The target is a bacterial lipocalin-like domain-containing protein, possibly a single domain of it. The site on it spans a short helix, part of a strand and several loops, and the binder is a nanobody (VHH).

Target sequence: MNQASIQGSWTHSFEEDQGDVQVYRPTHSFAFPPARGRDTLEFGEGGELIKQVPGPDDRPRSLRGNWTALGMNRFRLEGTMDAPGQVIEVVEQTTSVLKIRKI

Starting nanobody: QVQLQESGGGLVQPGGSLRLSCAASGFTFSIYEMYWVRQAPEKGLEWVSTILEFTGSTYYKDSVKGRFTVSRDNAKNTLYLQMNSLKPEDAAQYYCAARVFRGGTWFYYRGQGTQVTVSS

Predicted starting complex, target first:
Amino acid sequence: MNQASIQGSWTHSFEEDQGDVQVYRPTHSFAFPPARGRDTLEFGEGGELIKQVPGPDDRPRSLRGNWTALGMNRFRLEGTMDAPGQVIEVVEQTTSVLKIRKI
Amino acid sequence: QVQLQESGGGLVQPGGSLRLSCAASGFTFSIYEMYWVRQAPEKGLEWVSTILEFTGSTYYKDSVKGRFTVSRDNAKNTLYLQMNSLKPEDAAQYYCAARVFRGGTWFYYRGQGTQVTVSS
């Protein structure tokens, strides 16, 4: 069982999404193409989760919640998703990419 | 229901030109940014170009800058990509895409694509 650490700040590179896999890139080091705003997921060391989303007025909005490792590259996200207790699967992770699937 | 329909792909020789079109419906076209992305065989999707809604500002992947021009016609709900000086590495399925705000959140829609083939 590989325990992947997803800690850090990841911003949605929606241009790279394919099928049910969403692609995130490191918020502070990736050269994102211009957009009106992007979702950002911050996975904190203590299980804190901060999601930033663009609002209708282009002002970012922050949602605070928690993340929990479930094993087998799966994580439960609370307080920041449309569905309570949304589970994600990490399909690929490197220092430069985080690919996830909602399950 | 959002629909994006690409057309204008085809076979062209290196150095040739093509103009892609994308007919949009099911949302208020004029107030959302529009995108072109592409996918070569056995490769991931890559961003090609963005055009903003009202400013008309355009942005391009470095490898196509100076050769491709994105534009939009808000009266016809149509997005265009003029591709000049085409190279074999430009061969791909080209997709039109939109980010649309609905029900309190942003959705990303992508069309079915149109094939561009570059060969001598």

Residues are numbered sequentially along each chain, not by an antibody scheme. The target's site includes Phe14 to Gln18 in and after the helix, a loop from Pro33 to Arg38, and a strand-to-loop stretch from Val53 to Pro56. All structures and outcomes here are computed predictions, plausible but unconfirmed by measurement. Each mutant is built on and compared with the best design so far, initially the starting nanobody, and every swap is in the binder.

Q: What does E33A/W106Y do? Binder residues Glu33 in CDR1 and Trp106 in CDR3 both touch target Arg36, and they hydrogen-bond to the target backbone at Arg36 and Pro54, respectively.

A: The pair is predicted to be harmless, but brings no gain and is not kept. Ala33 loses steady contact and Tyr106 only rests against target Pro54. Binder Arg99 picks up a hydrogen bond to the target's Arg36 backbone, which may compensate.

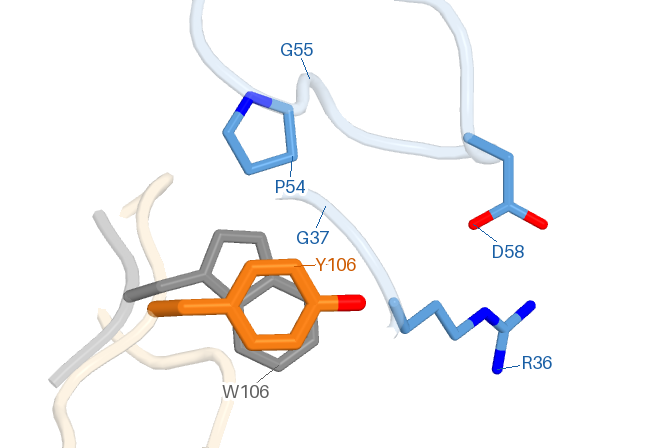
W106Y is shown with the old side chain in gray, the new one in orange, and target residues including Arg36 and Pro54 in blue. In every panel, a dashed line is a polar contact in that particular model; the text counts only contacts that most of the models share.

Q: What about E53A/W106S/Y108D? The binder's Glu53 in CDR2 forms a salt bridge with target Arg36, its Trp106 touches target Arg36 and Pro54, and its Tyr108 in CDR3 lies against target Phe14.

A: The modelled interaction stays about as strong, so the starting design remains. The nanobody shifts, however: Ser106 grazes the region around target Phe14, and Ala53 and Asp108 have no steady partner. Binder Phe101 and Phe107 now meet target Arg36 and Phe14, respectively, which may offset the losses.

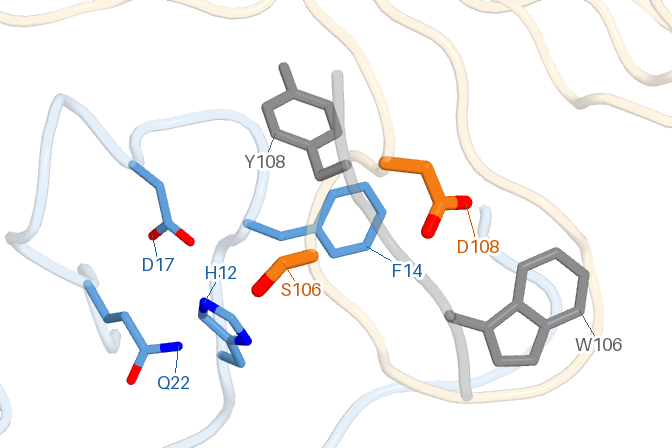
W106S/Y108D is shown near target His12, Phe14, Asp17 and Gln22, with the old binder overlaid on the new pose.

Q: How does W106Y/Y108D fare? It changes binder Trp106, which meets target Arg36 and Pro54, and binder Tyr108, which meets target Phe14.

A: The modelled interface deteriorates sharply, and the nanobody has no reliable placement. Each swap is tolerated in an earlier combination, so their cost seems to depend on the surrounding residues.

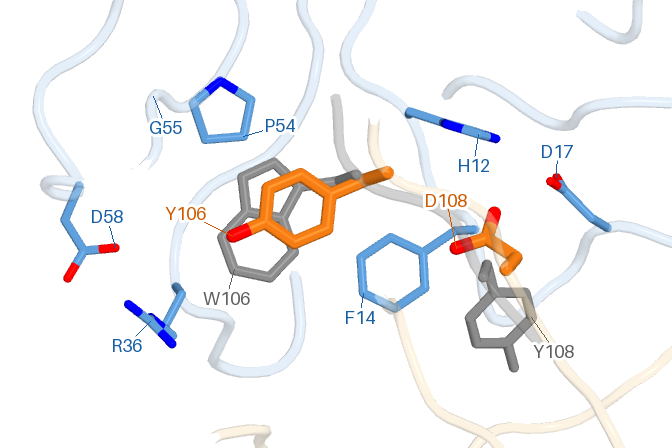
W106Y/Y108D is overlaid on the earlier pose, near target Phe14, Arg36 and Pro54.

Q: What follows from R99N/T105E in CDR3? Arg99 touches target Phe14 and hydrogen-bonds to the backbone of target Gly37, while Thr105 has no steady contact.

A: This mutant is predicted to bind more tightly and becomes the best design so far. Asn99 stays against target Phe14 and bonds to the backbone of target Arg36. Binder Thr50 gains a hydrogen bond to the backbone of target Pro34, and binder Tyr35 and Trp106 add contacts with the same loop. A short amide may let that loop fit more closely. Glu105 sits near the like-charged target Asp82, which is no obvious benefit, but the two swaps cannot be judged separately.

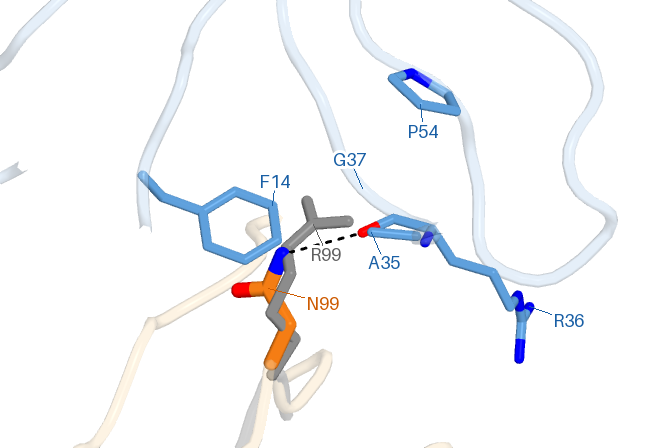
R99N is shown with target Phe14, Arg36 and Gly37.

Q: What is the effect of F101V/E105H/W106Q? In the binder's CDR3, Phe101 rests on target Gly55 and Pro56, and Glu105 is near target Asp82. Trp106 covers target Arg36 and Gly37 and hydrogen-bonds to the target's Pro54 backbone.

A: The modelled interaction gets much weaker, and no dependable arrangement emerges. Losing two large rings probably outweighs any relief of charge repulsion, though no single swap can be blamed.

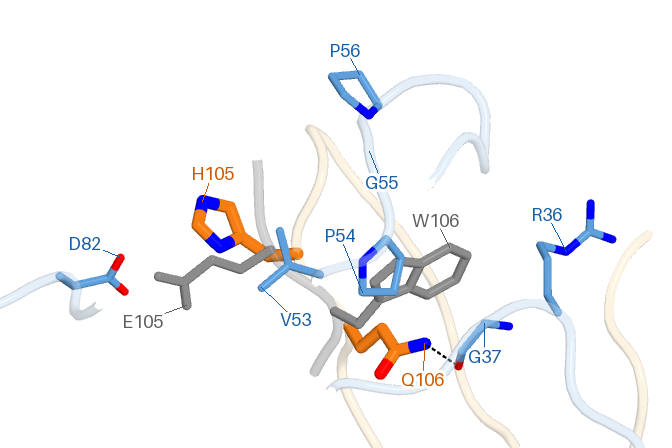
E105H/W106Q is shown with target Arg36, Pro54 and Asp82.

Q: What happens with E33P alone? Binder Glu33 lies against target Arg36 and hydrogen-bonds to its backbone.

A: The modelled interface improves, and the swap is carried forward. The proline keeps the contact with target Arg36 without the hydrogen bond. Its ring restricts the backbone, so it may hold CDR1 in a shape that suits the target loop.

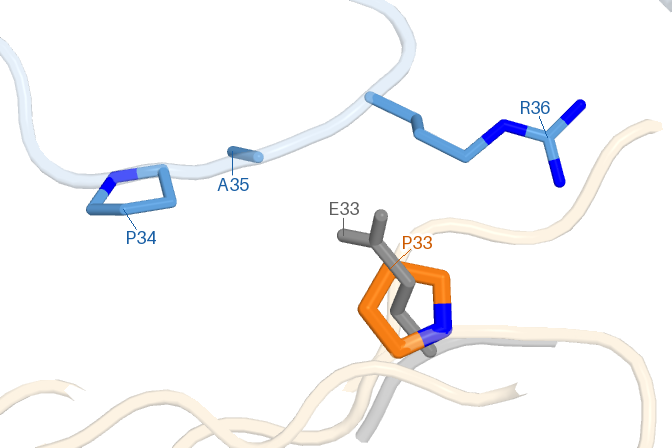
E33P is shown beside target Pro34, Ala35 and Arg36.

Q: How does P33D/Y59S compare? Binder Pro33 touches target Arg36, and binder Tyr59 in CDR2 lies against target Pro34.

A: The pair is predicted to be very harmful, leaving the nanobody's position uncertain. An aspartate might seem a natural partner for arginine, but both swaps trade a ring for a small polar group, which probably costs close-fitting surface along the target loop.

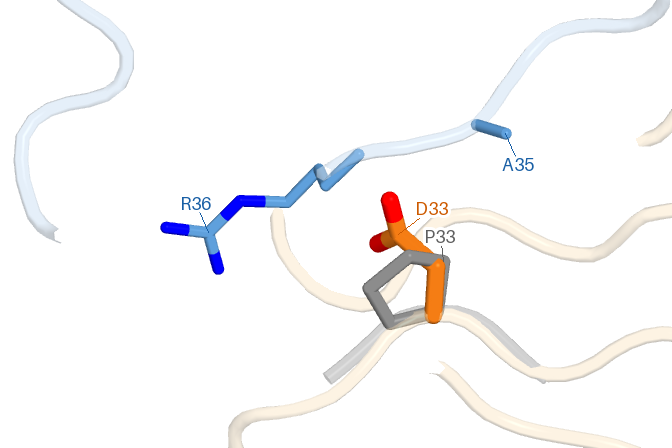
P33D is overlaid on the earlier pose, beside target Ala35 and Arg36.

Q: What comes of Y32Q/P33A/Y108D? Binder Tyr32 just brushes target Arg36, binder Pro33 sits against that arginine, and Tyr108 meets target Phe14.

A: This mutant is predicted to bind far more weakly, with no settled way of docking. A looser CDR1 and a charge in place of a ring beside target Phe14 could both contribute.

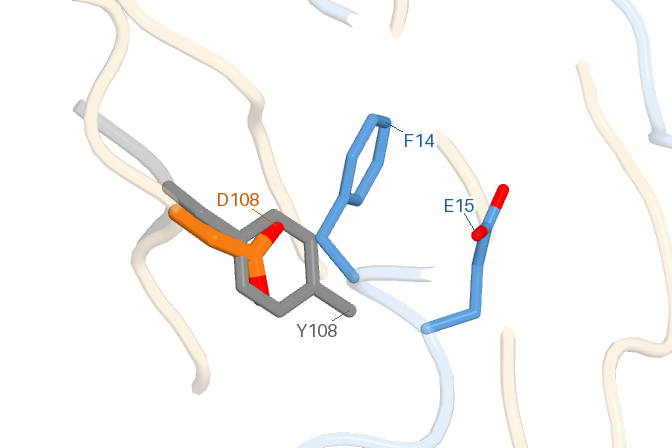
Y108D is shown with target Phe14 and Glu15.

Q: What does N99D/W106I do? Binder Asn99 touches target Phe14 and bonds to the target's Arg36 backbone, while Trp106 spans target Arg36, Gly37 and Pro54.

A: The modelled interface deteriorates greatly, and its contacts cannot be trusted. Neither new side chain normally donates a hydrogen bond, so two links to the target backbone may be lost together.

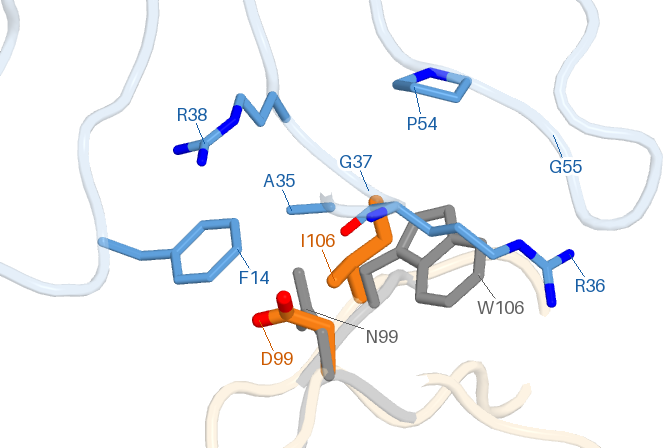
N99D/W106I is overlaid on the earlier pose, near target Phe14, Arg36, Gly37 and Pro54.

Q: And W106L on its own? The binder's tryptophan lies over target Arg36 and Gly37 and bonds to the backbone of target Pro54.

A: This single swap is predicted to be very harmful, and the nanobody finds no convincing position. Leucine is hydrophobic but lacks the broad, flat indole and its NH group, which suggests that hydrophobicity alone is not enough here.

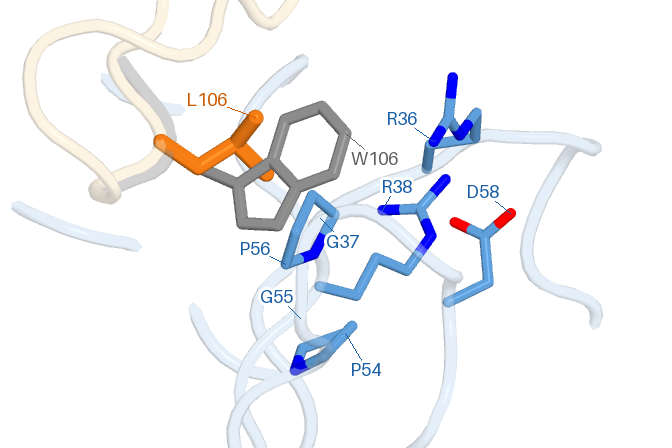
W106L is overlaid on the earlier pose, among target Arg36, Gly37 and Pro54.

Q: What about N99D by itself? Binder Asn99 rests against target Phe14 and hydrogen-bonds to the backbone of target Arg36.

A: The modelled interaction gets far weaker, with no reliable complex to inspect. Aspartate is nearly the same size as asparagine, so chemistry is the likely cause. It replaces the amide's hydrogen-bond donor with a negative charge, poorly suited to a spot near an aromatic ring and backbone carbonyls.

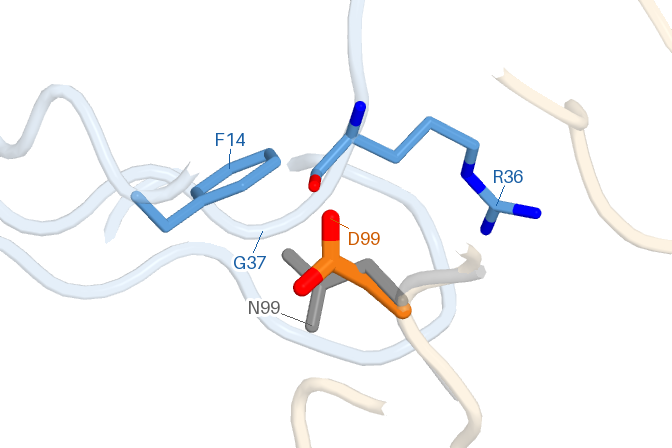
N99D is overlaid on the earlier pose, with target Phe14, Arg36 and Gly37.

Q: How does N99F/W106S/Y108N fare? Binder Asn99 and Tyr108 both touch target Phe14, while binder Asn99 and Trp106 bond to the target backbone at Arg36 and Pro54, respectively.

A: Much weaker binding is predicted, and the placement is doubtful. A new ring at position 99 apparently cannot make up for losing the amide there and two rings elsewhere in CDR3.

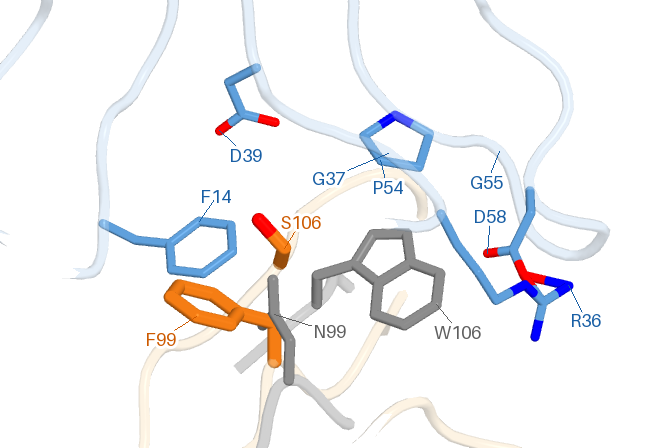
N99F/W106S is shown with target Phe14, Arg36, Gly37 and Pro54.

Q: What follows from E53G/N99M/Y108N? Binder Glu53 makes a salt bridge with target Arg36, Asn99 bonds to that arginine's backbone, and Asn99 and Tyr108 both meet target Phe14.

A: Together the swaps are predicted to be very harmful, and no clear binding geometry remains. Glycine cannot form the salt bridge, methionine lacks the amide, and asparagine offers target Phe14 no ring. Any of these could matter.

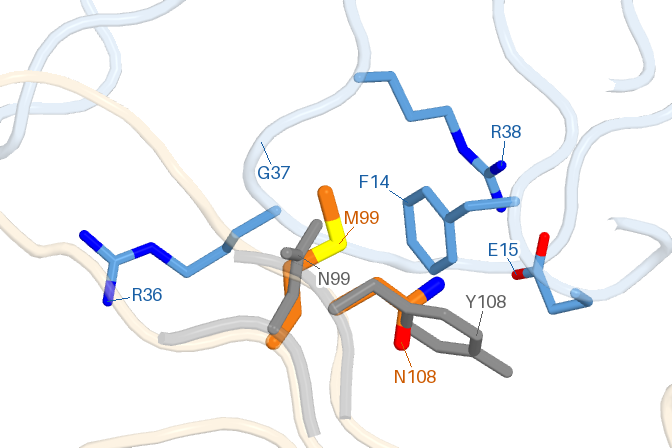
N99M/Y108N is overlaid on the earlier pose, near target Phe14, Glu15 and Arg36.

Q: What is the effect of T50S/N99L/Y108I? Binder Thr50 touches target Pro34 and bonds to its backbone. Asn99 bonds to the target's Arg36 backbone and, like Tyr108, lies against target Phe14.

A: The modelled interface deteriorates severely and is too uncertain to read. Aliphatic side chains might be expected to suit a phenylalanine, but in this combination they seem unable to replace the amide and the ring. The serine's share is unknown.

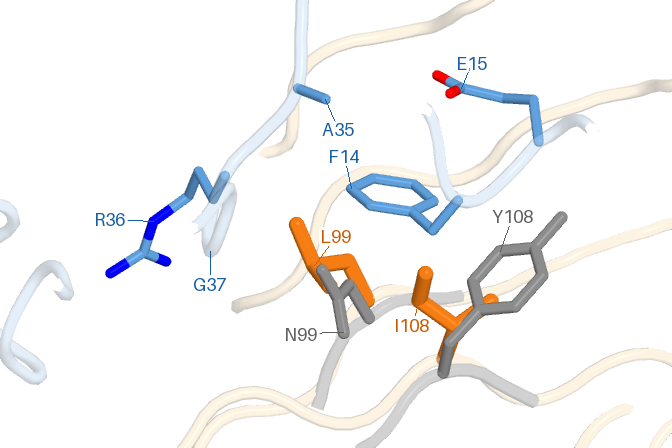
N99L/Y108I is overlaid on the earlier pose, near target Phe14, Arg36 and Gly37.

Q: What happens with I31D/Y35F/Y59F? In the binder's CDR1, Ile31 grazes target Arg36, while Tyr35 touches target Phe14 and Ala35 and bonds to the target's Arg36 backbone. Binder Tyr59 rests on target Pro34.

A: The modelled interaction gets stronger, and all three swaps enter the best design so far. Asp31 makes a backbone hydrogen bond with target Arg36, Phe35 and Phe59 stay against target Phe14 and Pro34, respectively, and binder Asn99 adds a bond to the target's Gly37 backbone. Among the losses are binder Thr50's hydrogen bond and binder Glu53's salt bridge. The two hydroxyls seem dispensable, and a negative charge may suit the arginine's surroundings, but the credit cannot be divided.

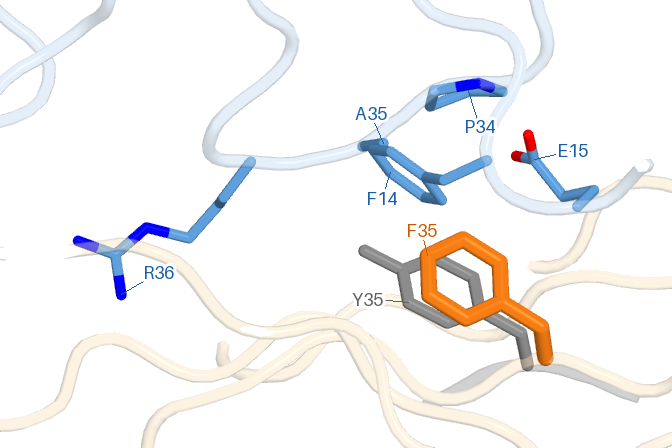
Y35F is shown with target Phe14, Ala35 and Arg36.

Q: How does W106Y alone compare in this setting? Binder Trp106 still covers target Arg36 and Gly37 and bonds to the target's Pro54 backbone.

A: The mutant is predicted to bind more weakly. Tyr106 touches all three residues and hydrogen-bonds to target Arg36 and Asp58, and binder Glu53 regains its salt bridge. These gains leave the decline poorly explained, although the lost bond to target Pro54 or the smaller ring may matter.

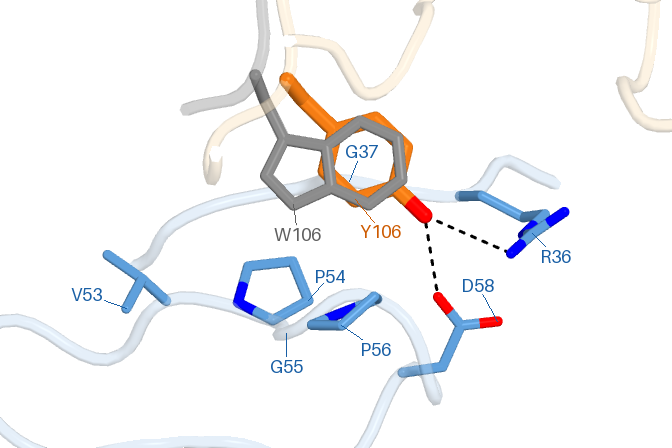
W106Y is shown with target Arg36, Gly37, Pro54 and Asp58.

Q: What does E105I/W106Y do? Binder Glu105 sits near the like charge of target Asp82, and Trp106 links target Arg36 and Gly37 with target Pro54.

A: The modelled interaction gets much weaker. Ile105 has no steady contact, Tyr106 touches the tryptophan's partners and bonds to target Asp58, and binder Asn99 loses its bond to target Gly37, although binder Glu53's salt bridge returns. The drop exceeds that of W106Y alone, so removing the like charge this way is no remedy. Position 105 may prefer a polar side chain.

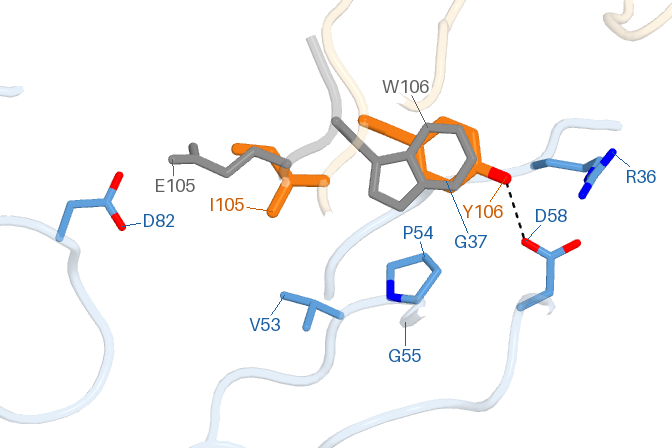
E105I/W106Y is shown with target Arg36, Pro54, Asp58 and Asp82.

Q: What comes of F101M/Y108D? Binder Phe101 rests on target Pro56, and binder Tyr108 on target Phe14.

A: The pair is predicted to be very harmful, and the nanobody has no trustworthy placement. Replacing two aromatic rings with a flexible chain and a charge probably leaves CDR3 with less to hold on to.

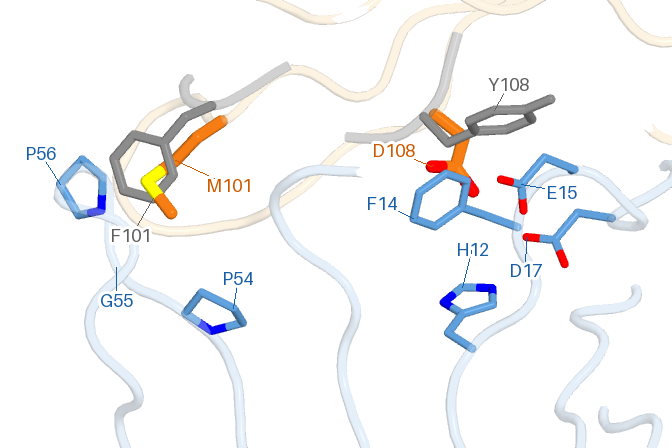
F101M/Y108D is overlaid on the earlier pose, near target Phe14, Glu15, Asp17 and Pro56.

The best design overall carries I31D/E33P/Y35F/Y59F/R99N/T105E. It is predicted to bind far more tightly than the starting nanobody, with a confidently modelled interface.

Final nanobody: QVQLQESGGGLVQPGGSLRLSCAASGFTFSDYPMFWVRQAPEKGLEWVSTILEFTGSTFYKDSVKGRFTVSRDNAKNTLYLQMNSLKPEDAAQYYCAANVFRGGEWFYYRGQGTQVTVSS

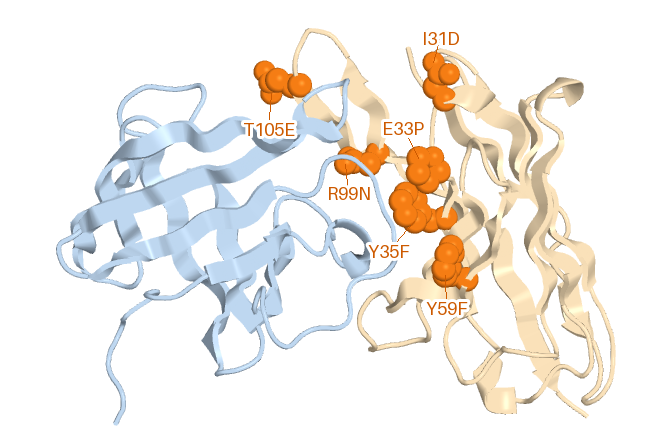
The whole final complex is shown with the target in pale blue, the binder in pale orange, and the side chains that differ from the start as orange spheres.

The predictions favor a binder that surrounds target Phe14 and holds the target loop around Arg36. The clearest preferences come from single swaps: tryptophan at binder position 106 over leucine or tyrosine, a neutral asparagine at 99 over aspartate, and proline at 33 over glutamate. Aromatic rings also appear to suit binder positions 35 and 108 against target Phe14, 59 against target Pro34, and 101 against target Pro56, though this evidence, like that for binder Asp31 and Glu105, comes from combinations. The binder's framework residues Val37, Gln39, Leu45, Trp47 and Arg110 meet target Glu15 to Gln18, but are never varied.

The predictions disfavor a negative charge at binder position 99 and a small or aliphatic residue at 106 once the other favored residues are in place. With less certainty, they also argue against hydrophobic replacements at 99 or 105 and against removing the ring at 108. Close-fitting rings and hydrogen bonds to the target backbone seem to count for more here than a salt bridge to target Arg36.